Substitutions in a nanobody designed against a Snodgrassella protein

The target was an immunity protein 35 domain-containing protein from Snodgrassella.

Target sequence: MIKFTEALKLARNHISKMNISCEIVHIERFSEGWYFCYQSRNYLDTGNFSDILAGNAPIIVDKDTGVVINTVSAYPIE

Starting nanobody, numbered sequentially along the chain: QVQLQESGGGLVQAGGSLRLSCAASGNTRRNNLMGWYRQAPGKEREFVAAILKRGTTFYADSVKGRFTISRDNAKNTVYLQMNSLKPEDTAVYYCASILRDYWGQGTQVTVSS

Predicted complex (target, then binder):
């Protein structure tokens, strides 16, 4: 089973590959793994609505395999 | 641009308790995930506990049930209550703003038998 620190590392690695600078804003353990909600750093710093991410799916890390599920990729493991 | 200052370390007998504090200053707006790590001599730094601004907590298995992390968002301060201390808890304890990769200088905790 994947520990918190490994799940966090995998989620942060996934976020680091995004075109927009993002930060994790919520973390939850659920029956299938971990999910991580994120938002643009510019929005978090400034409140400027033009920087807000809307409709972005959470990053999910599988509890057993560590597979990162990416709703915008045909290859969810990059 | 955030400074983290630990306090509350010291020498304590096995079975005793200590409460660590971490005061954050500077730009504290994005300190959403705060936590504690520790490093014993000759060992790698290891995760102890973390807490989100909204209060959700995470613990290493080795401290679960003995340590409690908490935070006071108004004071920008994170606490680690350490109960039932064991000699293997002896380490330098570091406060961290985990998602920002900022670290304090560390505070020594020594648990004697």

All structures and effects here were computed rather than measured, with each outcome drawn from a comparison of predicted interfaces.

1. The first design made the substitution Leu99→Phe in the nanobody's CDR3 loop. The leucine lay against target Arg12, Glu23 and Ile24, and its backbone hydrogen-bonded to Arg12. The change was predicted to weaken binding, so the starting sequence remained the working design. Phenylalanine kept the backbone bond and reached target Leu8 and the strand from Ile24 to Ile27. However, binder Asp101 lost its salt bridge to Arg12, and binder Leu33 and Ala50 lost packing, suggesting that the ring fitted at the expense of other contacts.

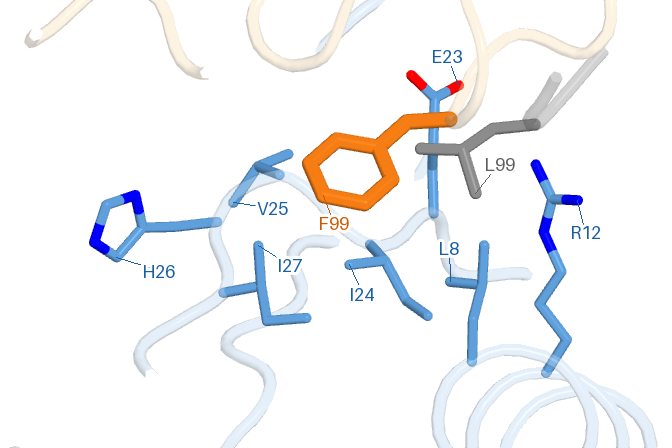
Leu99→Phe, with the old side chain in gray, the new one in orange, and target residues including Leu8, Arg12 and Ile24 in blue. The close-ups each come from a single predicted structure, whose polar contacts are dashed; the text counts only contacts that most of the models share.

2. Asn32→Leu replaced a CDR1 residue that hydrogen-bonded to the backbone of target Val25. It was expected to reduce affinity and was dropped. Leucine, whose side chain cannot form that bond, rested on target Ile24 and Val25. Contacts shifted elsewhere too, and the separation of binder Phe47 and Ala50 from target Phe4 may have outweighed the gains.

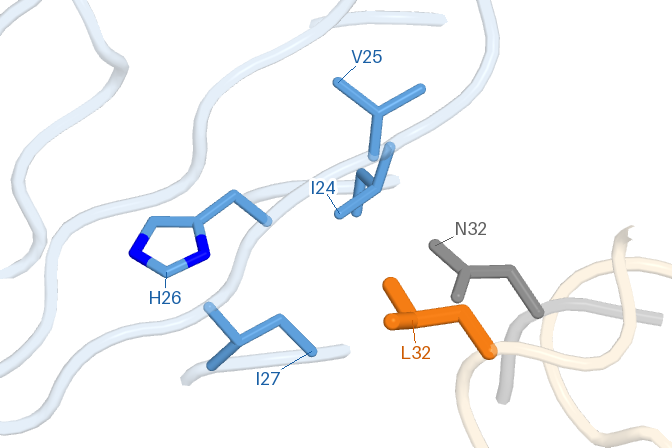
Asn32→Leu beside target Ile24, Val25, His26 and Ile27.

3. In CDR2, Thr56→Ser trimmed a residue that only grazed target His26 and Ile27. Predicted binding was essentially unchanged, and threonine stayed. Serine made no lasting contact, so the missing methyl group had probably contributed little in this setting.

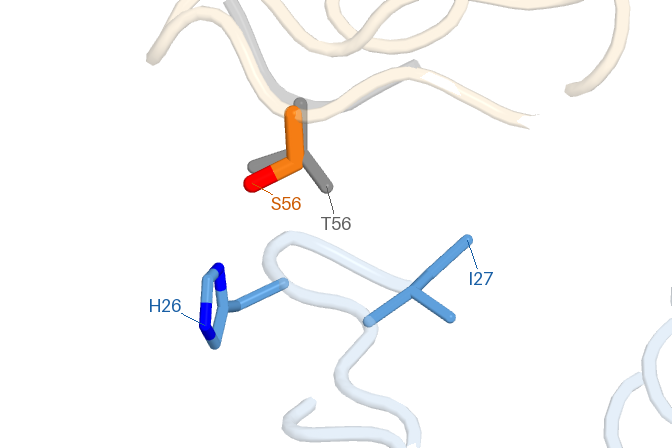
Thr56→Ser near target His26 and Ile27.

4. Arg54→Lys exchanged one positive CDR2 side chain for another. The arginine leaned on target His26 and hydrogen-bonded to it. The complex was predicted to be about as stable as before, and the substitution was not adopted. Lysine still touched His26 without the hydrogen bond, which suggested that the bond was dispensable.

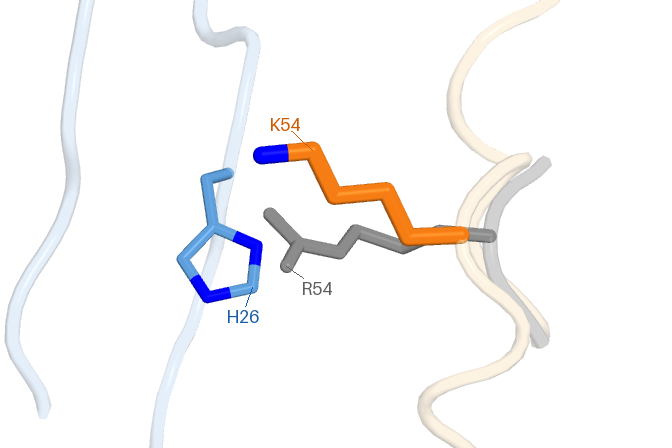
Arg54→Lys next to target His26.

5. Phe58→Val put a small, branched side chain in place of a CDR2 ring that sat against target Phe4, Ile27 and Trp34. This was predicted to destabilize the complex severely, and it was discarded. No reliable binding arrangement emerged. Valine was probably too short to cover this hydrophobic patch.

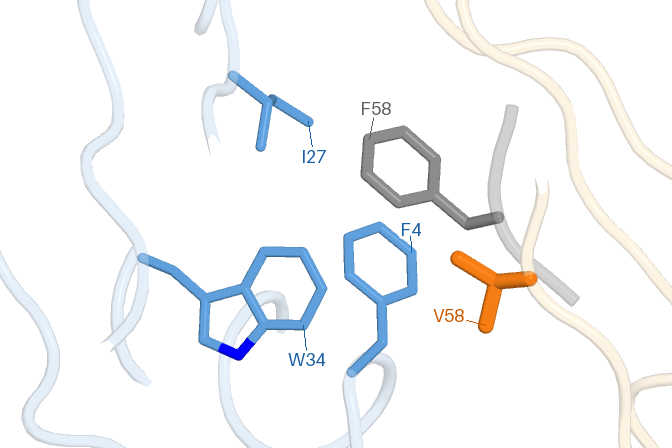
Phe58→Val with target Phe4, Ile27 and Trp34.

6. Leu99→Trp brought the largest side chain to the site bordered by target Arg12, Glu23 and Ile24. Weaker binding was predicted, so leucine remained. Tryptophan added contacts with target Leu8 and Ile15 and a hydrogen bond to the Cys22 backbone. Yet binder Asp101 lost its salt bridge and binder Asn32 its hydrogen bond, so the extra bulk seemed to disturb the polar contacts around it.

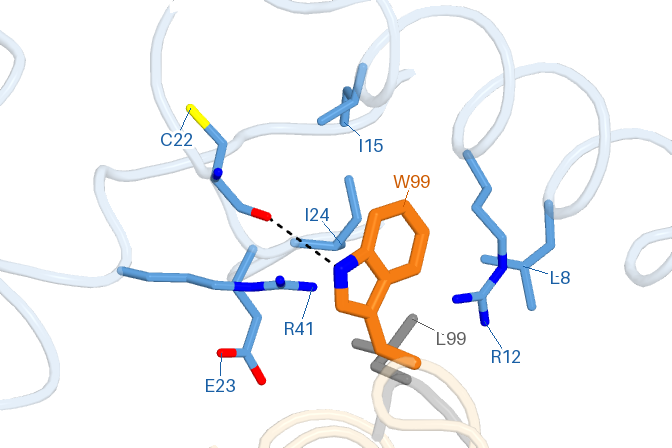
Leu99→Trp among target residues including Leu8, Arg12, Ile15 and Cys22.

7. Asp101→Ser placed a small, neutral residue where CDR3 formed its salt bridge with target Arg12. It was expected to reduce affinity sharply and was set aside. The nanobody could no longer be placed on the target with confidence, possibly because the charge pair had helped anchor the loop.

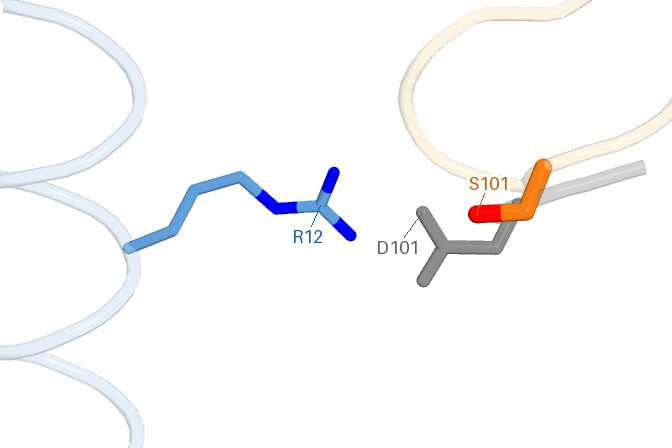
Asp101→Ser beside target Arg12.

8. Leu99→Val shortened the side chain touching target Arg12, Glu23 and Ile24 while keeping it hydrophobic. The prediction was for much weaker binding, and the working design stood. The modelled arrangement was too uncertain to assign contacts. Valine branches closer to the backbone than leucine and may have lacked the reach or shape for this site.

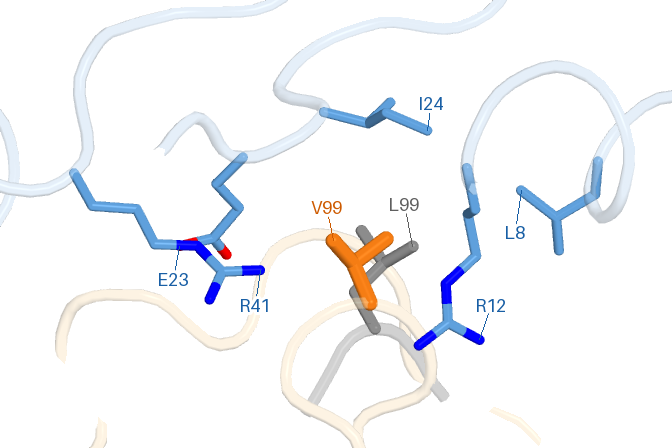
Leu99→Val with target Leu8, Arg12, Glu23, Ile24 and Arg41.

9. Arg54→Thr removed both length and charge from the residue bonded to target His26. Expected affinity hardly moved, and arginine was retained. Threonine only brushed His26, and binder Asn32 lost its hydrogen bond to target Val25. Close contact with His26 thus appeared to matter little.

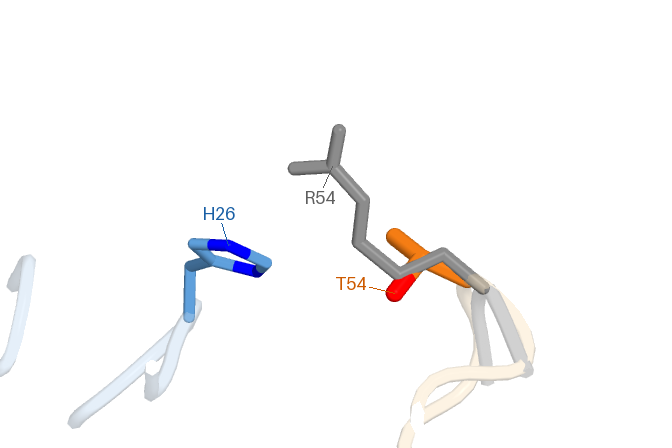
Arg54→Thr near target His26.

10. Leu99→Asn offered target Arg12, Glu23 and Ile24 a polar neighbor of roughly leucine's size. It was predicted to destabilize the complex and was not kept. Asparagine preserved the backbone bond to Arg12 and added a hydrogen bond to the Ile24 backbone, but it no longer packed against Arg12, and binder Asn32 lost its bond to target Val25. The new polar contact probably did not repay the loss of hydrophobic packing.

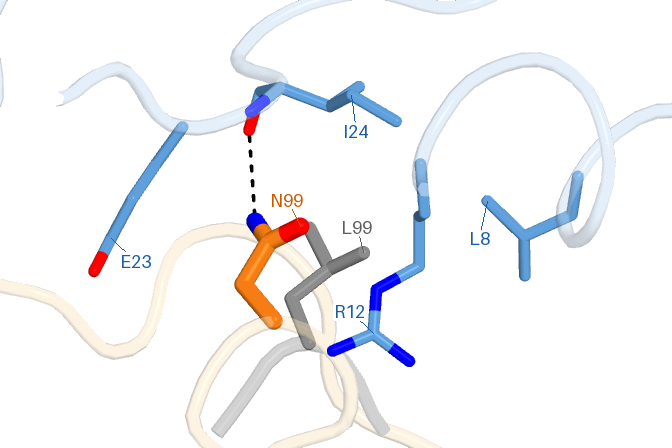
Leu99→Asn amid target Leu8, Arg12, Glu23 and Ile24.

11. Asp101→Asn kept the shape of the residue paired with target Arg12 but neutralized it. Binding was predicted to weaken greatly, so aspartate stayed. As with serine, no dependable bound arrangement was found. Because asparagine so closely resembles aspartate, the result pointed to the negative charge as the important feature.

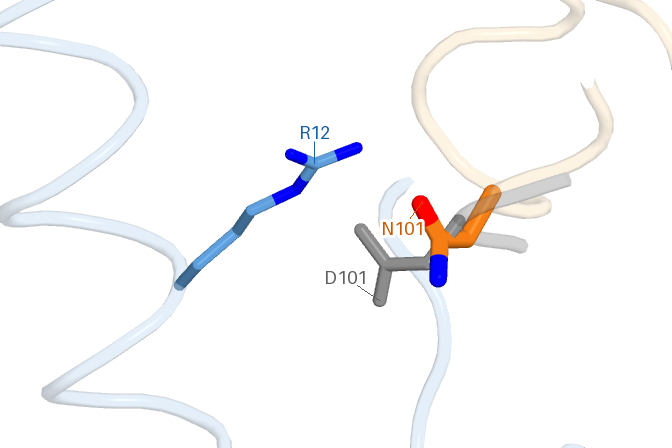
Asp101→Asn next to target Arg12.

12. Leu52→Gly removed a CDR2 side chain that rested on target Ile27. This was predicted to strengthen binding, and it became the working design. Glycine had no steady contact of its own, but binder Thr56 gained a hydrogen bond to target Glu28, and binder Leu33 met target Phe4 as Ala50 left it. Binder Asn32 traded its hydrogen bond for packing on target Val25, while Arg54 lost its bond to target His26. Less bulk or a more flexible backbone may have let the loops settle differently.

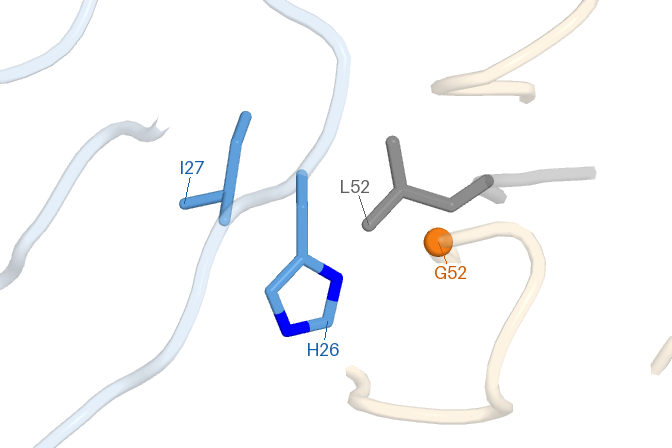
Leu52→Gly beside target His26 and Ile27.

13. With Gly52 in place, Arg30→Thr was tried in CDR1. Here the arginine formed salt bridges with target Glu23 and Asp45 and touched Leu44, while lying near the like-charged target Arg41. The substitution was expected to reduce affinity and was dropped. Threonine had no persistent contact with the target, suggesting that arginine's attractions had been worth more than the repulsion cost.

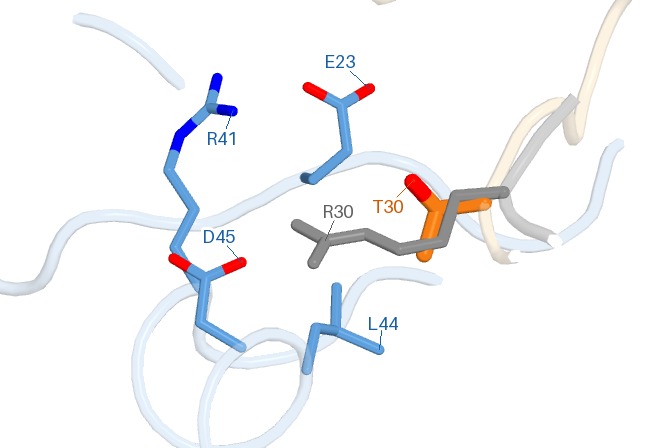
Arg30→Thr with target Glu23, Arg41, Leu44 and Asp45.

14. Asn31→Leu altered the next CDR1 residue, which had no steady hold on the target. A large destabilization was predicted, and asparagine remained. Leucine did not engage the target either. Binder Arg100 paired with target Glu23 but also approached the positive Arg41, and binder Thr56 lost packing against target Glu28. These shifts did not clearly explain so large an effect, though the asparagine may have supported the loop's shape.

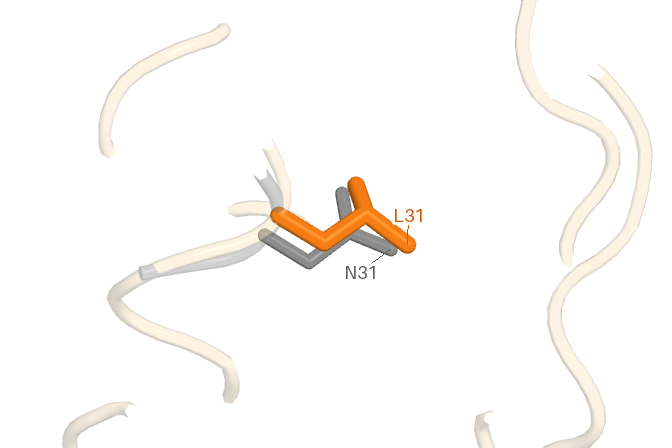
Asn31→Leu, with no target residue close enough to be drawn.

15. Asn32→Tyr introduced an aromatic ring where the asparagine now lay against target Val25. It was expected to enhance affinity and joined Gly52 in the working design. Tyrosine also lay against Val25, and binder Leu99 regained packing on target Arg12. A broad ring may have covered the valine better. Hydrophobicity alone was a doubtful explanation given the result with leucine here, although that design still carried Leu52.

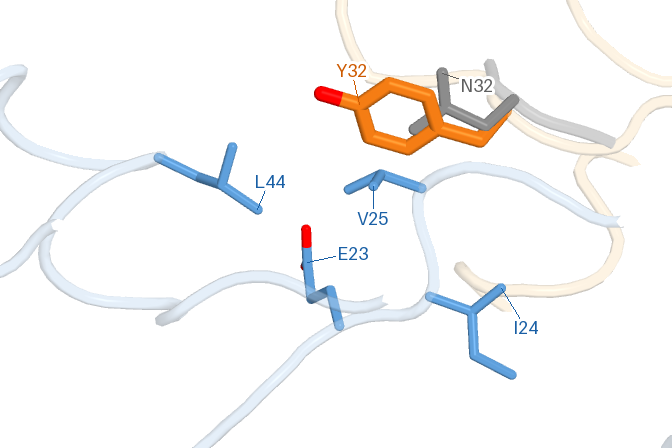
Asn32→Tyr near target Glu23, Ile24, Val25 and Leu44.

16. Leu99→Tyr was made in this updated design, where the leucine touched target Arg12 and Ile24 and held its backbone bond to Arg12. It was predicted to weaken binding substantially and was rejected. Tyrosine reached target Leu8, but the backbone bond disappeared, along with binder Asp101's salt bridge and Leu33's contact with target Phe4. Every aromatic residue tried here had cost that salt bridge, probably by crowding the loop around Arg12.

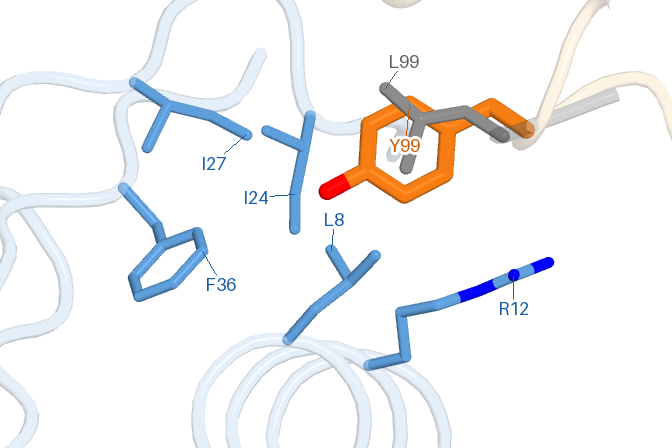
Leu99→Tyr among target Leu8, Arg12, Ile24, Ile27 and Phe36.

17. Phe58→Tyr added a hydroxyl to the ring that now contacted target Phe4, Ile27, Arg29 and Trp34. Expected affinity fell steeply, so phenylalanine stayed. Tyrosine hydrogen-bonded to the Ile27 backbone but packed only against Phe4, and binder Thr56 lost packing on target Glu28. Satisfying the hydroxyl may have drawn the ring out of its hydrophobic seat.

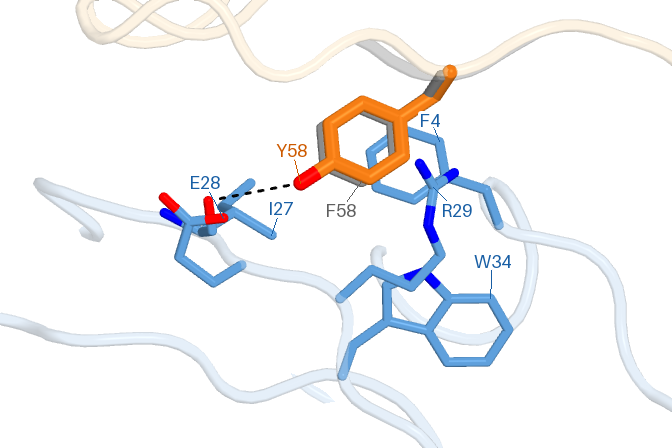
Phe58→Tyr with target Phe4, Ile27, Glu28, Arg29 and Trp34.

18. Arg54→Leu put a hydrophobic residue where arginine rested on target His26. This was predicted to leave the stability of the complex about the same, and it was not carried forward. Leucine kept the His26 contact, and binder Tyr32 picked up target Leu44. As with lysine and threonine, the position seemed largely indifferent to side-chain chemistry.

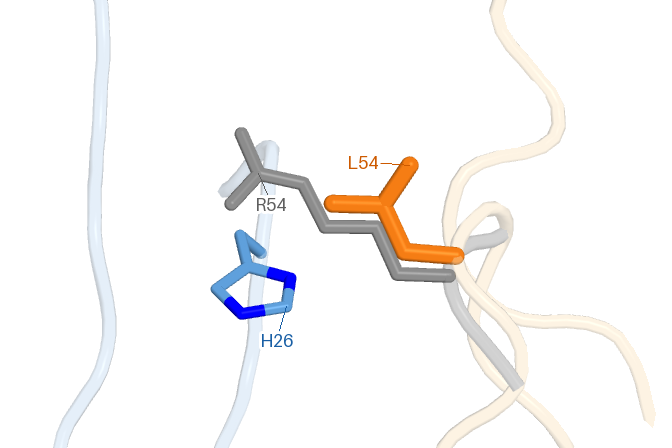
Arg54→Leu beside target His26.

The best design overall carried Asn32→Tyr/Leu52→Gly. It was predicted to bind much more strongly than the starting nanobody, and its interface was modelled with confidence.

Final sequence: QVQLQESGGGLVQAGGSLRLSCAASGNTRRNYLMGWYRQAPGKEREFVAAIGKRGTTFYADSVKGRFTISRDNAKNTVYLQMNSLKPEDTAVYYCASILRDYWGQGTQVTVSS

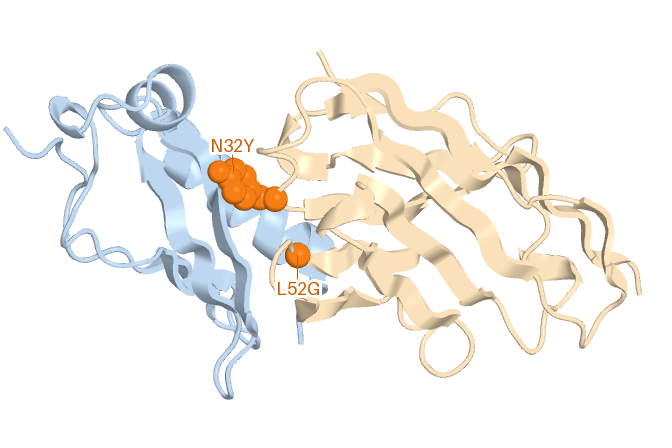
The whole final complex, with the target in pale blue, the binder in pale orange, and the side chains that differ from the start as orange spheres.

The predictions favored a binder that held target Arg12 and covered the hydrophobic patch formed by target Phe4, Ile27 and Trp34. At Arg12, that meant a negative charge from binder Asp101 and backbone hydrogen bonds from Ile98 and Leu99, with leucine preferred at 99 over the shorter, polar and aromatic alternatives. On the patch, it meant phenylalanine at binder position 58, accompanied by Leu33 and Phe47. In CDR1, the predictions favored arginine at 30, facing target Glu23 and Asp45, and tyrosine at 32, against target Val25. In CDR2, they preferred glycine to leucine at 52, while position 54 accepted charged, polar and hydrophobic residues alike.

The changes to avoid, by the same predictions, were neutralizing binder Asp101, shrinking Phe58 or adding a hydroxyl to it, replacing Leu99, and giving up the Arg30 salt bridges. Leucine was also disfavored at binder positions 32 and 31, even though the latter made no steady contact with the target.